Shaping a nanobody against a helical patch of a signal recognition particle protein

A phenylalanine stands out from the helical surface that this nanobody (VHH) is modeled against, with small residues beside it and a glutamate one turn along. The target is a signal recognition particle protein from Pseudomonadota, or possibly one domain of it. All structures and effects on binding here are computed, and none has been tested by experiment.

Target sequence: MKLRYFGCCVLTLVVTEARAAASYEVVSNVGSVLAAEEFCGLNYDQPAIAAYIEKNVPADDMTFASSLNMQVIGVKAFQKEMSASQKTAHCTQIARVAKSYGFTK

Starting nanobody: EVQLVESGGGLVQTGDSLRLSCAASGSNSDIKYMAWFRQAPGKQRELVARVRKGKPPKYADFAKVRFTISRDTAKQTVYLQMSSLRPEDTAVYYCAVNEGRVFYWGQGTQVTVSS

The predicted pose of the binder on its target:
């Protein structure tokens, strides 16, 4: 209840914020969309990909590139197992998501 | 959130067998996809085999005859039995699982096959 005059030196500052990391959802969705560029016959705008990452991934996330790469590797393995109908359904949704991310017109 | 620990790698000779194990922890009980990948020096990481709920195991062409993937669902553990090992099987072997559309990877276990 009583804060003494030393309050200025007591709790001024050292707020150690937890390191931020991109959510599993961001890594998963971006990874799936990137892995599908060639598979779905799409052609993404590279600056738009960079812009999306800058907006949605914390600047101090040192693990994002590695997590993204590993997600892409796993998704590409799934793509090889798709039937023609599964590919059509998948690529239809990927194209919609890529457009919403601004990767395509 | 999911942690994977590979074990069973080592240095062996051509023709030997090894059994790799990968224990998953920190996950929900329903991991439906578990796989082994490998990466040789200077090469890209490639699928070796995977188990997937409701489907038969799938193997890369180089693994179809000599390798067997299996799982113990109660232990959340996937195994890779490797037989008739060759120098070209030398690689770091990685366990992978998919949960909630996210792939989780282990740190890898080295397999070295000498002539």
């Amino acid at each position: 209840m009583k804060l003494r005059y030393f309050g200025c030196c007591v709790l001024t500052l050292v707020v150690t914020e937890a390191r931020a990391a991109a959510s599993y959802e961001v890594v998963s969705n971006v990874g799936s969309v990137l892995a599908a560029e060639e598979f779905c016959g799409l052609n993404y705008d590279q600056p738009a990909i960079a812009a999306y990452i800058e907006k949605n991934v914390p600047a101090d996330d040192m693990t994002f590139a590695s997590s993204l790469n590993m997600q892409v590797i796993g998704v590409k393995a799934f793509q090889k197992e798709m039937s023609a109908s599964q590919k059509t359904a998948h690529c239809t949704q990927i194209a919609r998501v890529a457009k919403s991310y601004g990767f395509t017109k | 959130e999911v942690q994977l620990v590979e074990s069973g790698g080592g240095l062996v000779q051509t023709g030997d067998s090894l059994r790799l194990s990968c224990a998953a922890s920190g996950s929900n009980s329903d991991i439906k996809y578990m796989a082994w990948f490998r990466q040789a020096p200077g090469k890209q990481r490639e699928l070796v085999a995977r188990v997937r709920k409701g489907k038969p195991p799938k193997y890369a062409d180089f693994a179809k005859v000599r390798f067997t993937i299996s799982r113990d669902t109660a232990k959340q553990t996937v195994y890779l039995q490797m037989s008739s090992l060759r120098p070209e099987d030398t690689a770091v072997y990685y366990c992978a699982v998919n949960e909630g559309r996210v792939f989780y990877w282990g740190q890898g276990t080295q397999v070295t096959v000498s002539s």

Numbering runs sequentially along each chain and follows no antibody scheme. The target's phenylalanine is Phe78, which in the starting model meets the binder's Tyr33, Asn98 and Phe103. Binder Arg50 and Arg52 form salt bridges with target Glu81, and framework Phe37 and Trp105 lie against target Ile73. CDR3 also reaches a second helical stretch, around target Tyr24 and Ser28. Each round makes a change to the best design so far, the incumbent, and is judged against it.

We begin in CDR3 with Asn98→Leu, which is predicted to bind much better. Both side chains rest on target Phe78, but leucine offers the ring a hydrocarbon surface in place of a polar amide that is probably costly to bury. Binder Arg52 now leans on Phe78 too, Arg50 packs against Glu81, and Glu1 gains a hydrogen bond to target Tyr24. The Leu98 design becomes the incumbent.

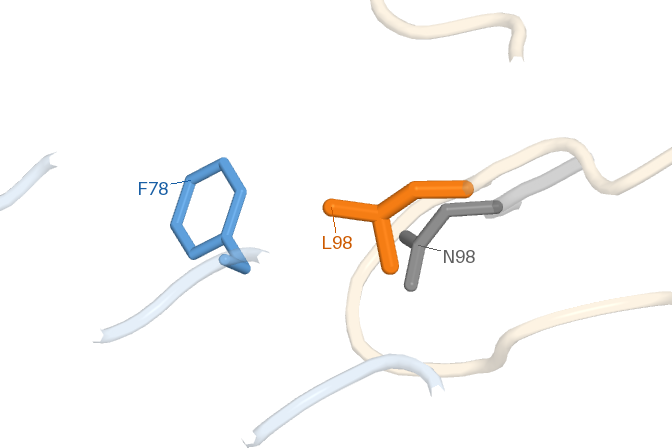
Asn98→Leu beside Phe78, with the old binder side chain in gray, the new one in orange and the target in blue. Here and below, any dashes link polar atoms that lie close in one sampled model; the discussion ignores those that don't recur across predictions.

Arg50→His, in CDR2, is predicted to be harmful. Histidine still touches target Glu81 and hydrogen-bonds to it, but the salt bridge goes, as does the one from binder Arg52. Lys58 pairs with the glutamate instead, apparently too little compensation for trading a long, charged side chain for a short, mostly neutral one.

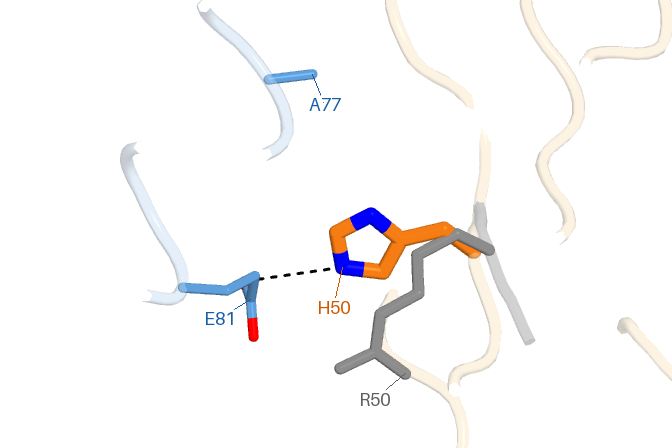
Arg50→His with target Ala77 and Glu81.

For Tyr33→Val, in CDR1, the predicted effect is negative. Valine keeps contact with target Phe78, but binder Leu98 loses it, and Arg50 shifts its packing from Glu81 to Phe78. Binder Trp105 also gives up its hydrogen bond to the backbone of target Met70. The large tyrosine ring may help hold its neighbors in place.

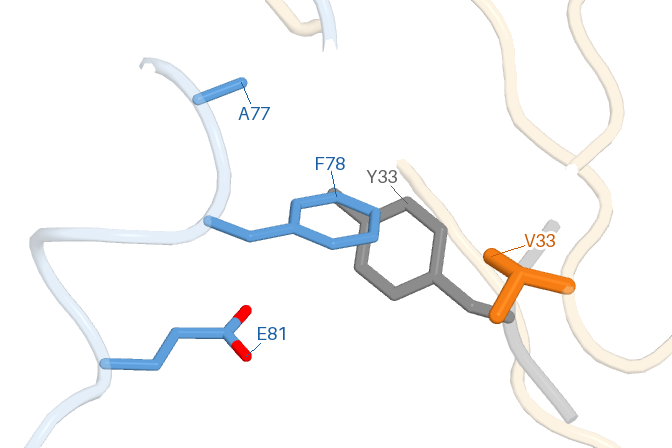
Tyr33→Val with target Ala77, Phe78 and Glu81.

Tyr33→Glu is predicted to bind worse. The glutamate reaches target Phe78, but binder Arg52 loses both that ring and its salt bridge to Glu81, and the Trp105 hydrogen bond disappears. An acid here may compete for the binder's own arginines while repelling the target's glutamate.

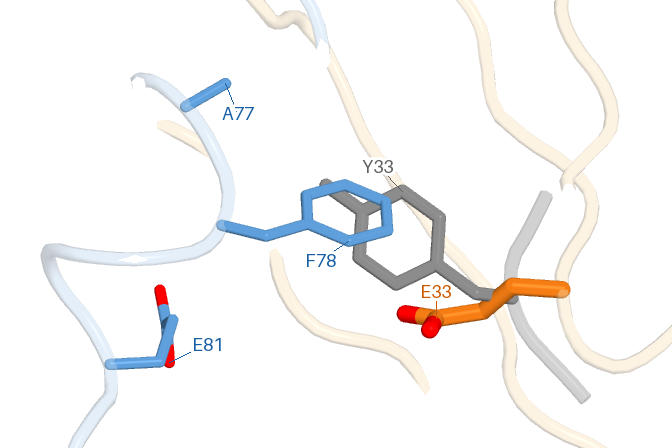
Tyr33→Glu with target Ala77, Phe78 and Glu81.

Lys58→Pro, in CDR2, is predicted to be severely damaging. The lysine lies against target Glu81, whereas the proline variant yields no reliable model of the complex. Proline restricts the backbone and removes its amide hydrogen, so the problem could be the shape of CDR2 as much as the missing side chain.

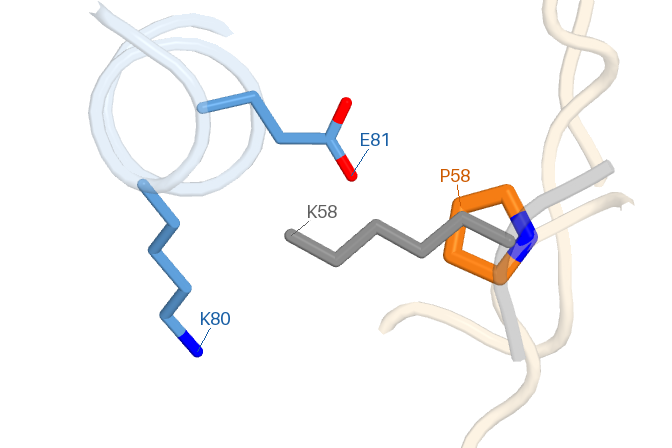
Lys58→Pro with target Lys80 and Glu81.

Back in CDR3, the predicted effect of Arg101→Asn is negative. With arginine, this position makes backbone hydrogen bonds to target Ser28 and Gln71, plus a hydrogen bond to Asn29. Asparagine keeps only the Ser28 link, which suggests that the long side chain helps seat the loop between the two helical stretches.

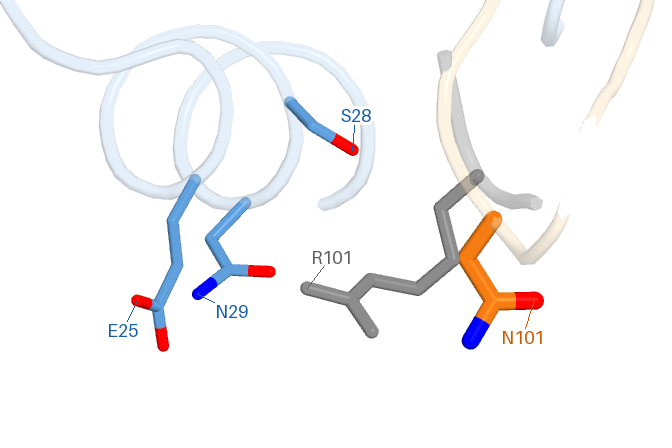
Arg101→Asn with target Glu25, Ser28 and Asn29.

Tyr33→His is predicted to bind far worse. Histidine still meets target Phe78, yet the binder loses Leu98's contact with that ring, Arg52's salt bridge and Trp105's hydrogen bond. New contacts from binder Leu47 to Ala77 and Arg50 to Phe78 do not make up for them. A smaller, more polar ring seems a poor stand-in for tyrosine.

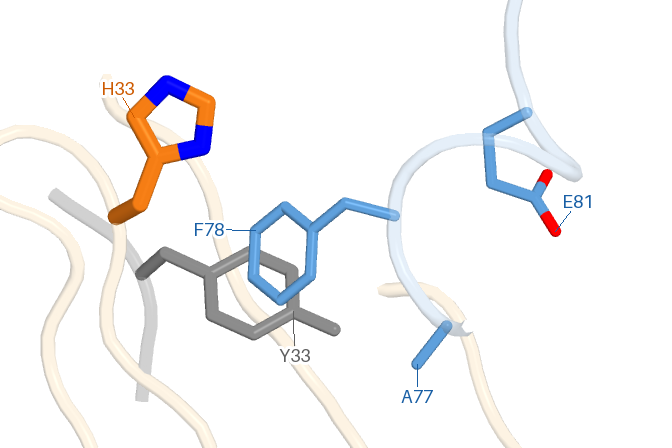
Tyr33→His with target Ala77, Phe78 and Glu81.

Arg50→Tyr is predicted to be very harmful. Tyrosine covers target Phe78 and Glu81 but cannot form a salt bridge, and it appears to displace its neighbors: binder Arg52 leaves Phe78 and Lys58 leaves Glu81. Together with the histidine result, this argues for a flexible positive side chain at position 50.

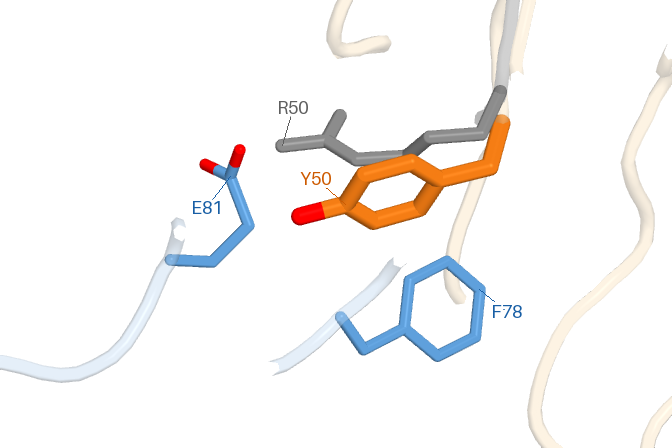
Arg50→Tyr with target Phe78 and Glu81.

Asp30→Glu, in CDR1, is predicted to be harmless, with no clear gain either. Neither acid makes a lasting contact with the target, so an extra methylene has little to act on. The incumbent keeps Asp30.

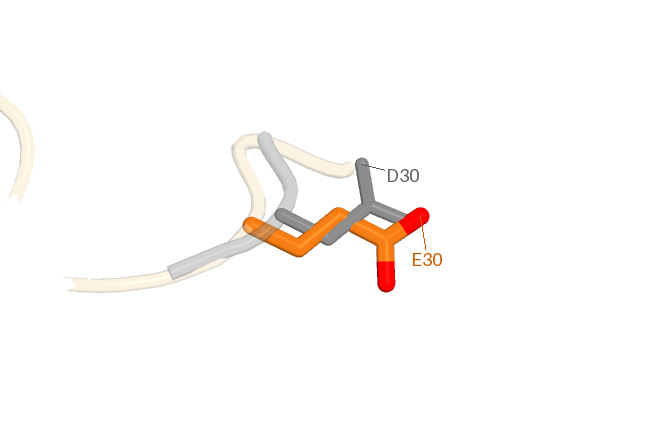
Asp30→Glu, with no target residue near enough to be drawn.

With Tyr33→Arg, the predicted effect is strongly negative. Tyrosine's contact with target Phe78 gives way to a complex too uncertain to interpret. Another positive charge near binder Arg50 and Arg52 may be unwelcome, though no contacts are available to check that. Tyrosine has outperformed small, acidic, basic and aromatic replacements.

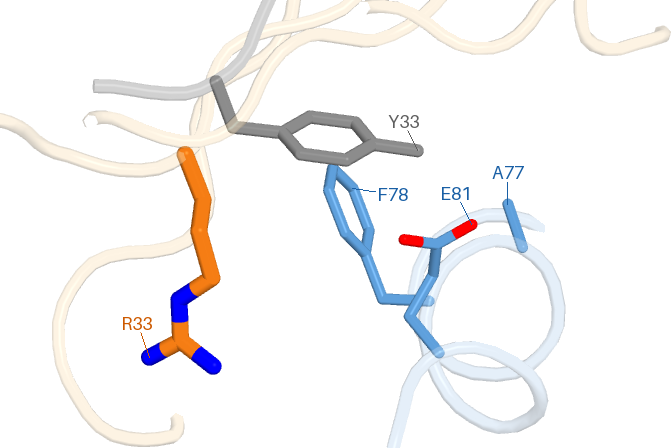
Tyr33→Arg with target Ala77, Phe78 and Glu81.

Leu98→Ala is predicted to bind much worse. Alanine still touches target Phe78, but the surrounding packing loosens: binder Arg52 comes off Phe78, Arg50 off Glu81 and Phe37 off Ala77. Being nonpolar is evidently insufficient, and a methyl group probably leaves the space underfilled.

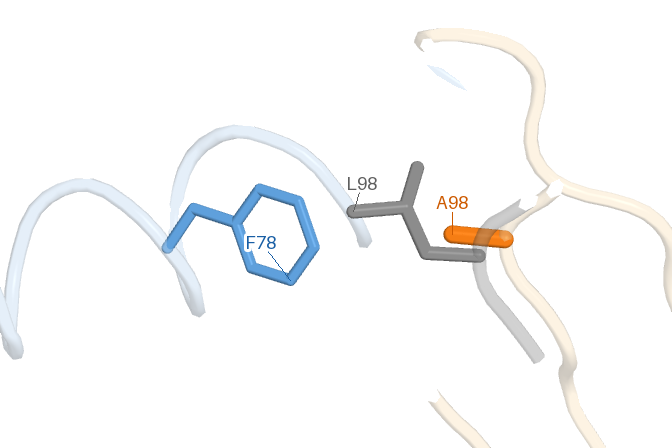
Leu98→Ala beside target Phe78.

Leu98→Val is predicted to be damaging, though less so than alanine. Valine holds on to target Phe78, while binder Arg52 loses that contact and Glu1 lets go of Tyr24. The shorter, beta-branched side chain seems to supply only part of leucine's fit.

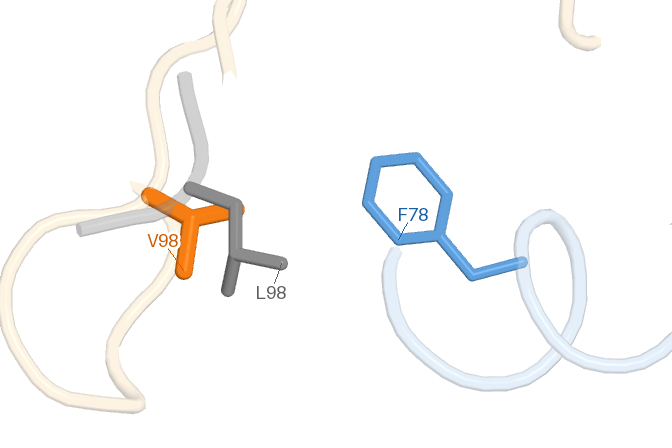
Leu98→Val beside target Phe78.

Leu98→Trp has a large negative predicted effect. The indole sits on target Val75 instead of Phe78. Binder Arg101 loses its backbone hydrogen bond to Gln71, and Trp105 loses both its Met70 hydrogen bond and its packing on Ile73, although Val102 gains contact with Ser28. Tryptophan looks too bulky, so the size preference here appears to be bounded on both sides.

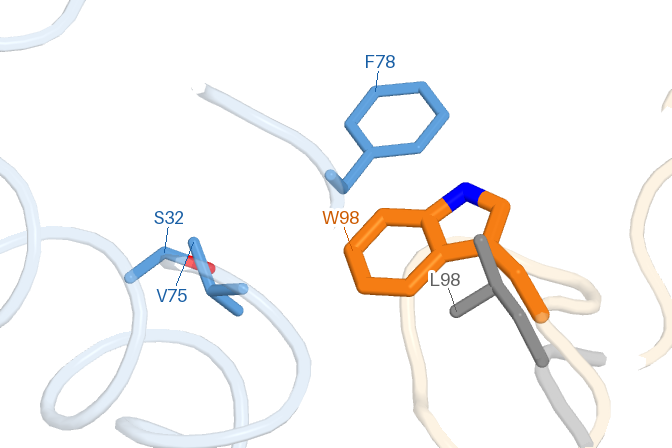
Leu98→Trp with target Ser32, Val75 and Phe78.

Arg101→Thr is predicted to be highly damaging. Arginine's hydrogen bonds vanish, and threonine only grazes target Ser28, Ser32 and Gln71. Farther off, binder Lys58 loses Glu81 and Trp105 loses Ile73. As with asparagine, a short polar side chain seems unable to anchor the loop, and beta branching may strain its backbone as well.

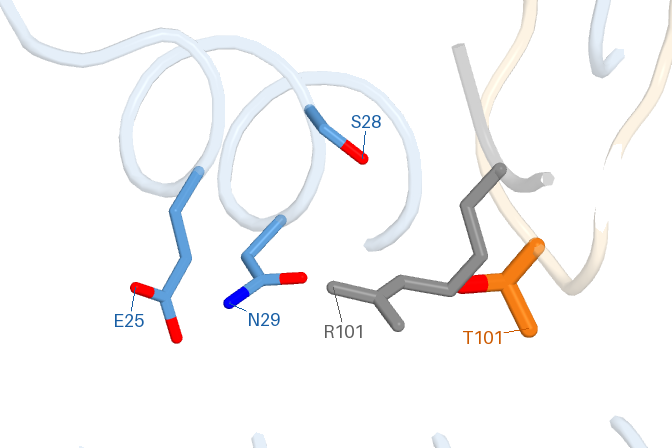
Arg101→Thr with target Glu25, Ser28 and Asn29.

Phe103→Asn, also in CDR3, is predicted to bind far worse. The phenylalanine lies across target Gly74 and Val75, where glycine's lack of a side chain leaves room for a flat ring. Asparagine retains Gly74 and the backbone hydrogen bond to Gln71 but loses Val75. The nanobody shifts on the target, with its Glu1 leaving Tyr24 and its Arg52 leaving Phe78.

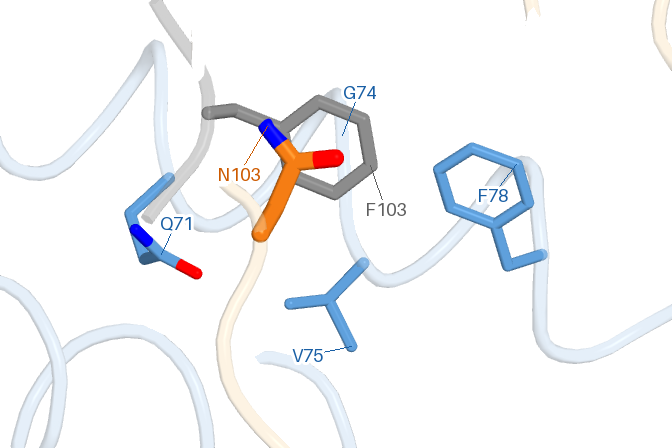
Phe103→Asn with target Gln71, Gly74, Val75 and Phe78.

Phe103→Leu is predicted to be very harmful. The ring's packing on target Gly74 and Val75 is removed, and no dependable binding position emerges. Since leucine preserves hydrophobicity, the likely requirement is phenylalanine's broad, planar shape.

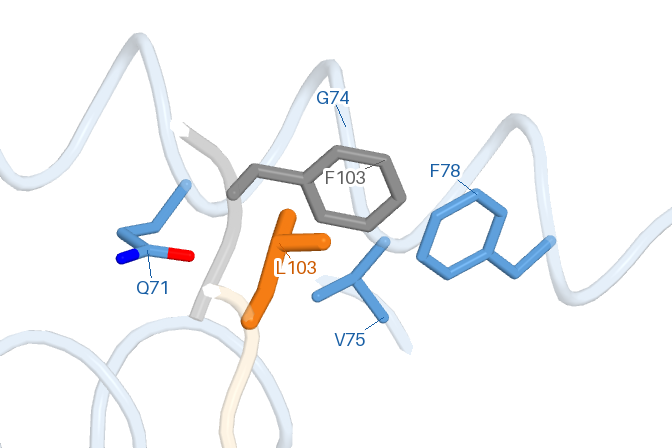
Phe103→Leu with target Gln71, Gly74, Val75 and Phe78.

Val102→Leu, in CDR3, is predicted to be highly advantageous. In the incumbent, valine merely brushes target Ser28 and Gln71, whereas the longer leucine packs against Tyr24 and Val27. Binder Arg101 rearranges, trading its backbone hydrogen bond with Ser28 for one with Tyr24 and gaining a salt bridge to Glu25. Binder Glu1 loses Tyr24, but the new hydrophobic contact and charge pair plausibly outweigh that. The change is carried forward.

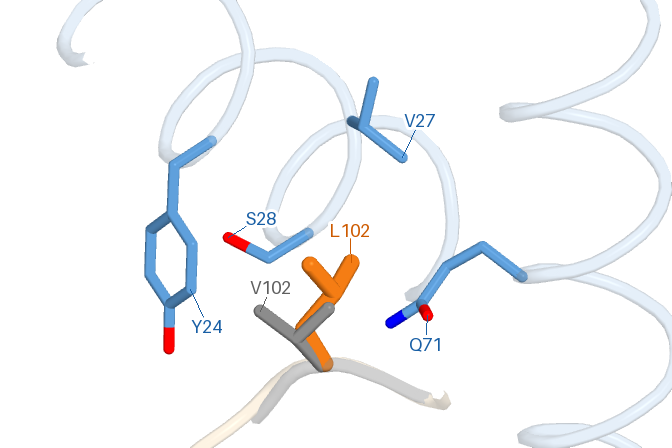
Val102→Leu with target Tyr24, Val27, Ser28 and Gln71.

The best design overall is Asn98→Leu + Val102→Leu. It is predicted to bind far better than the starting nanobody, and its interface is modeled with confidence.

Final nanobody: EVQLVESGGGLVQTGDSLRLSCAASGSNSDIKYMAWFRQAPGKQRELVARVRKGKPPKYADFAKVRFTISRDTAKQTVYLQMSSLRPEDTAVYYCAVLEGRLFYWGQGTQVTVSS

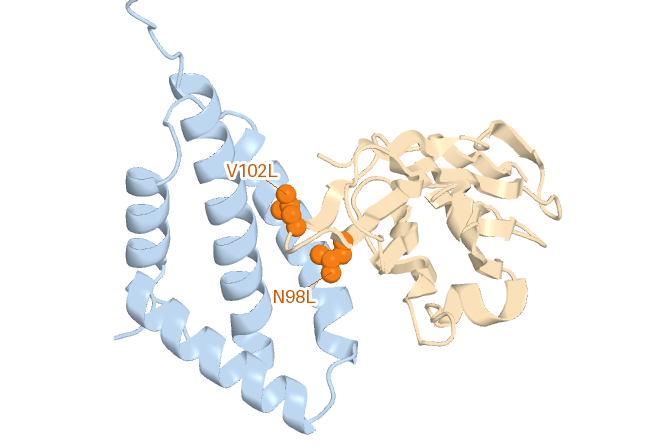
The final complex, with the target in pale blue, the binder in pale orange and the changed side chains, Leu98 and Leu102, as orange spheres.

The predictions favor a binder that surrounds target Phe78 with well-fitted side chains: tyrosine at binder position 33, leucine at 98 and phenylalanine at 103, the last lying over Gly74 and Val75. Leucine at 102 extends the hydrophobic contact to target Tyr24 and Val27. Long positive side chains suit the acidic edges, with binder Arg50, Arg52 and Lys58 around Glu81, and Arg101 pairing with Glu25 while making backbone hydrogen bonds to Tyr24 and Gln71. Framework Phe37, Arg45 and Trp105 cover the patch formed by target Met70, Ile73 and Ala77, though they were never varied, and neither was Arg52.

The models disfavor polar, undersized or oversized residues at binder position 98, the tested substitutes for the rings at 33 and 103, rings in place of Arg50, short polar residues at 101 and proline at 58. Position 30 accepts either acid. Merely touching Phe78 is not enough, since many variants predicted to bind worse still do so; the favored side chains fill their space while keeping their neighbors engaged with the target.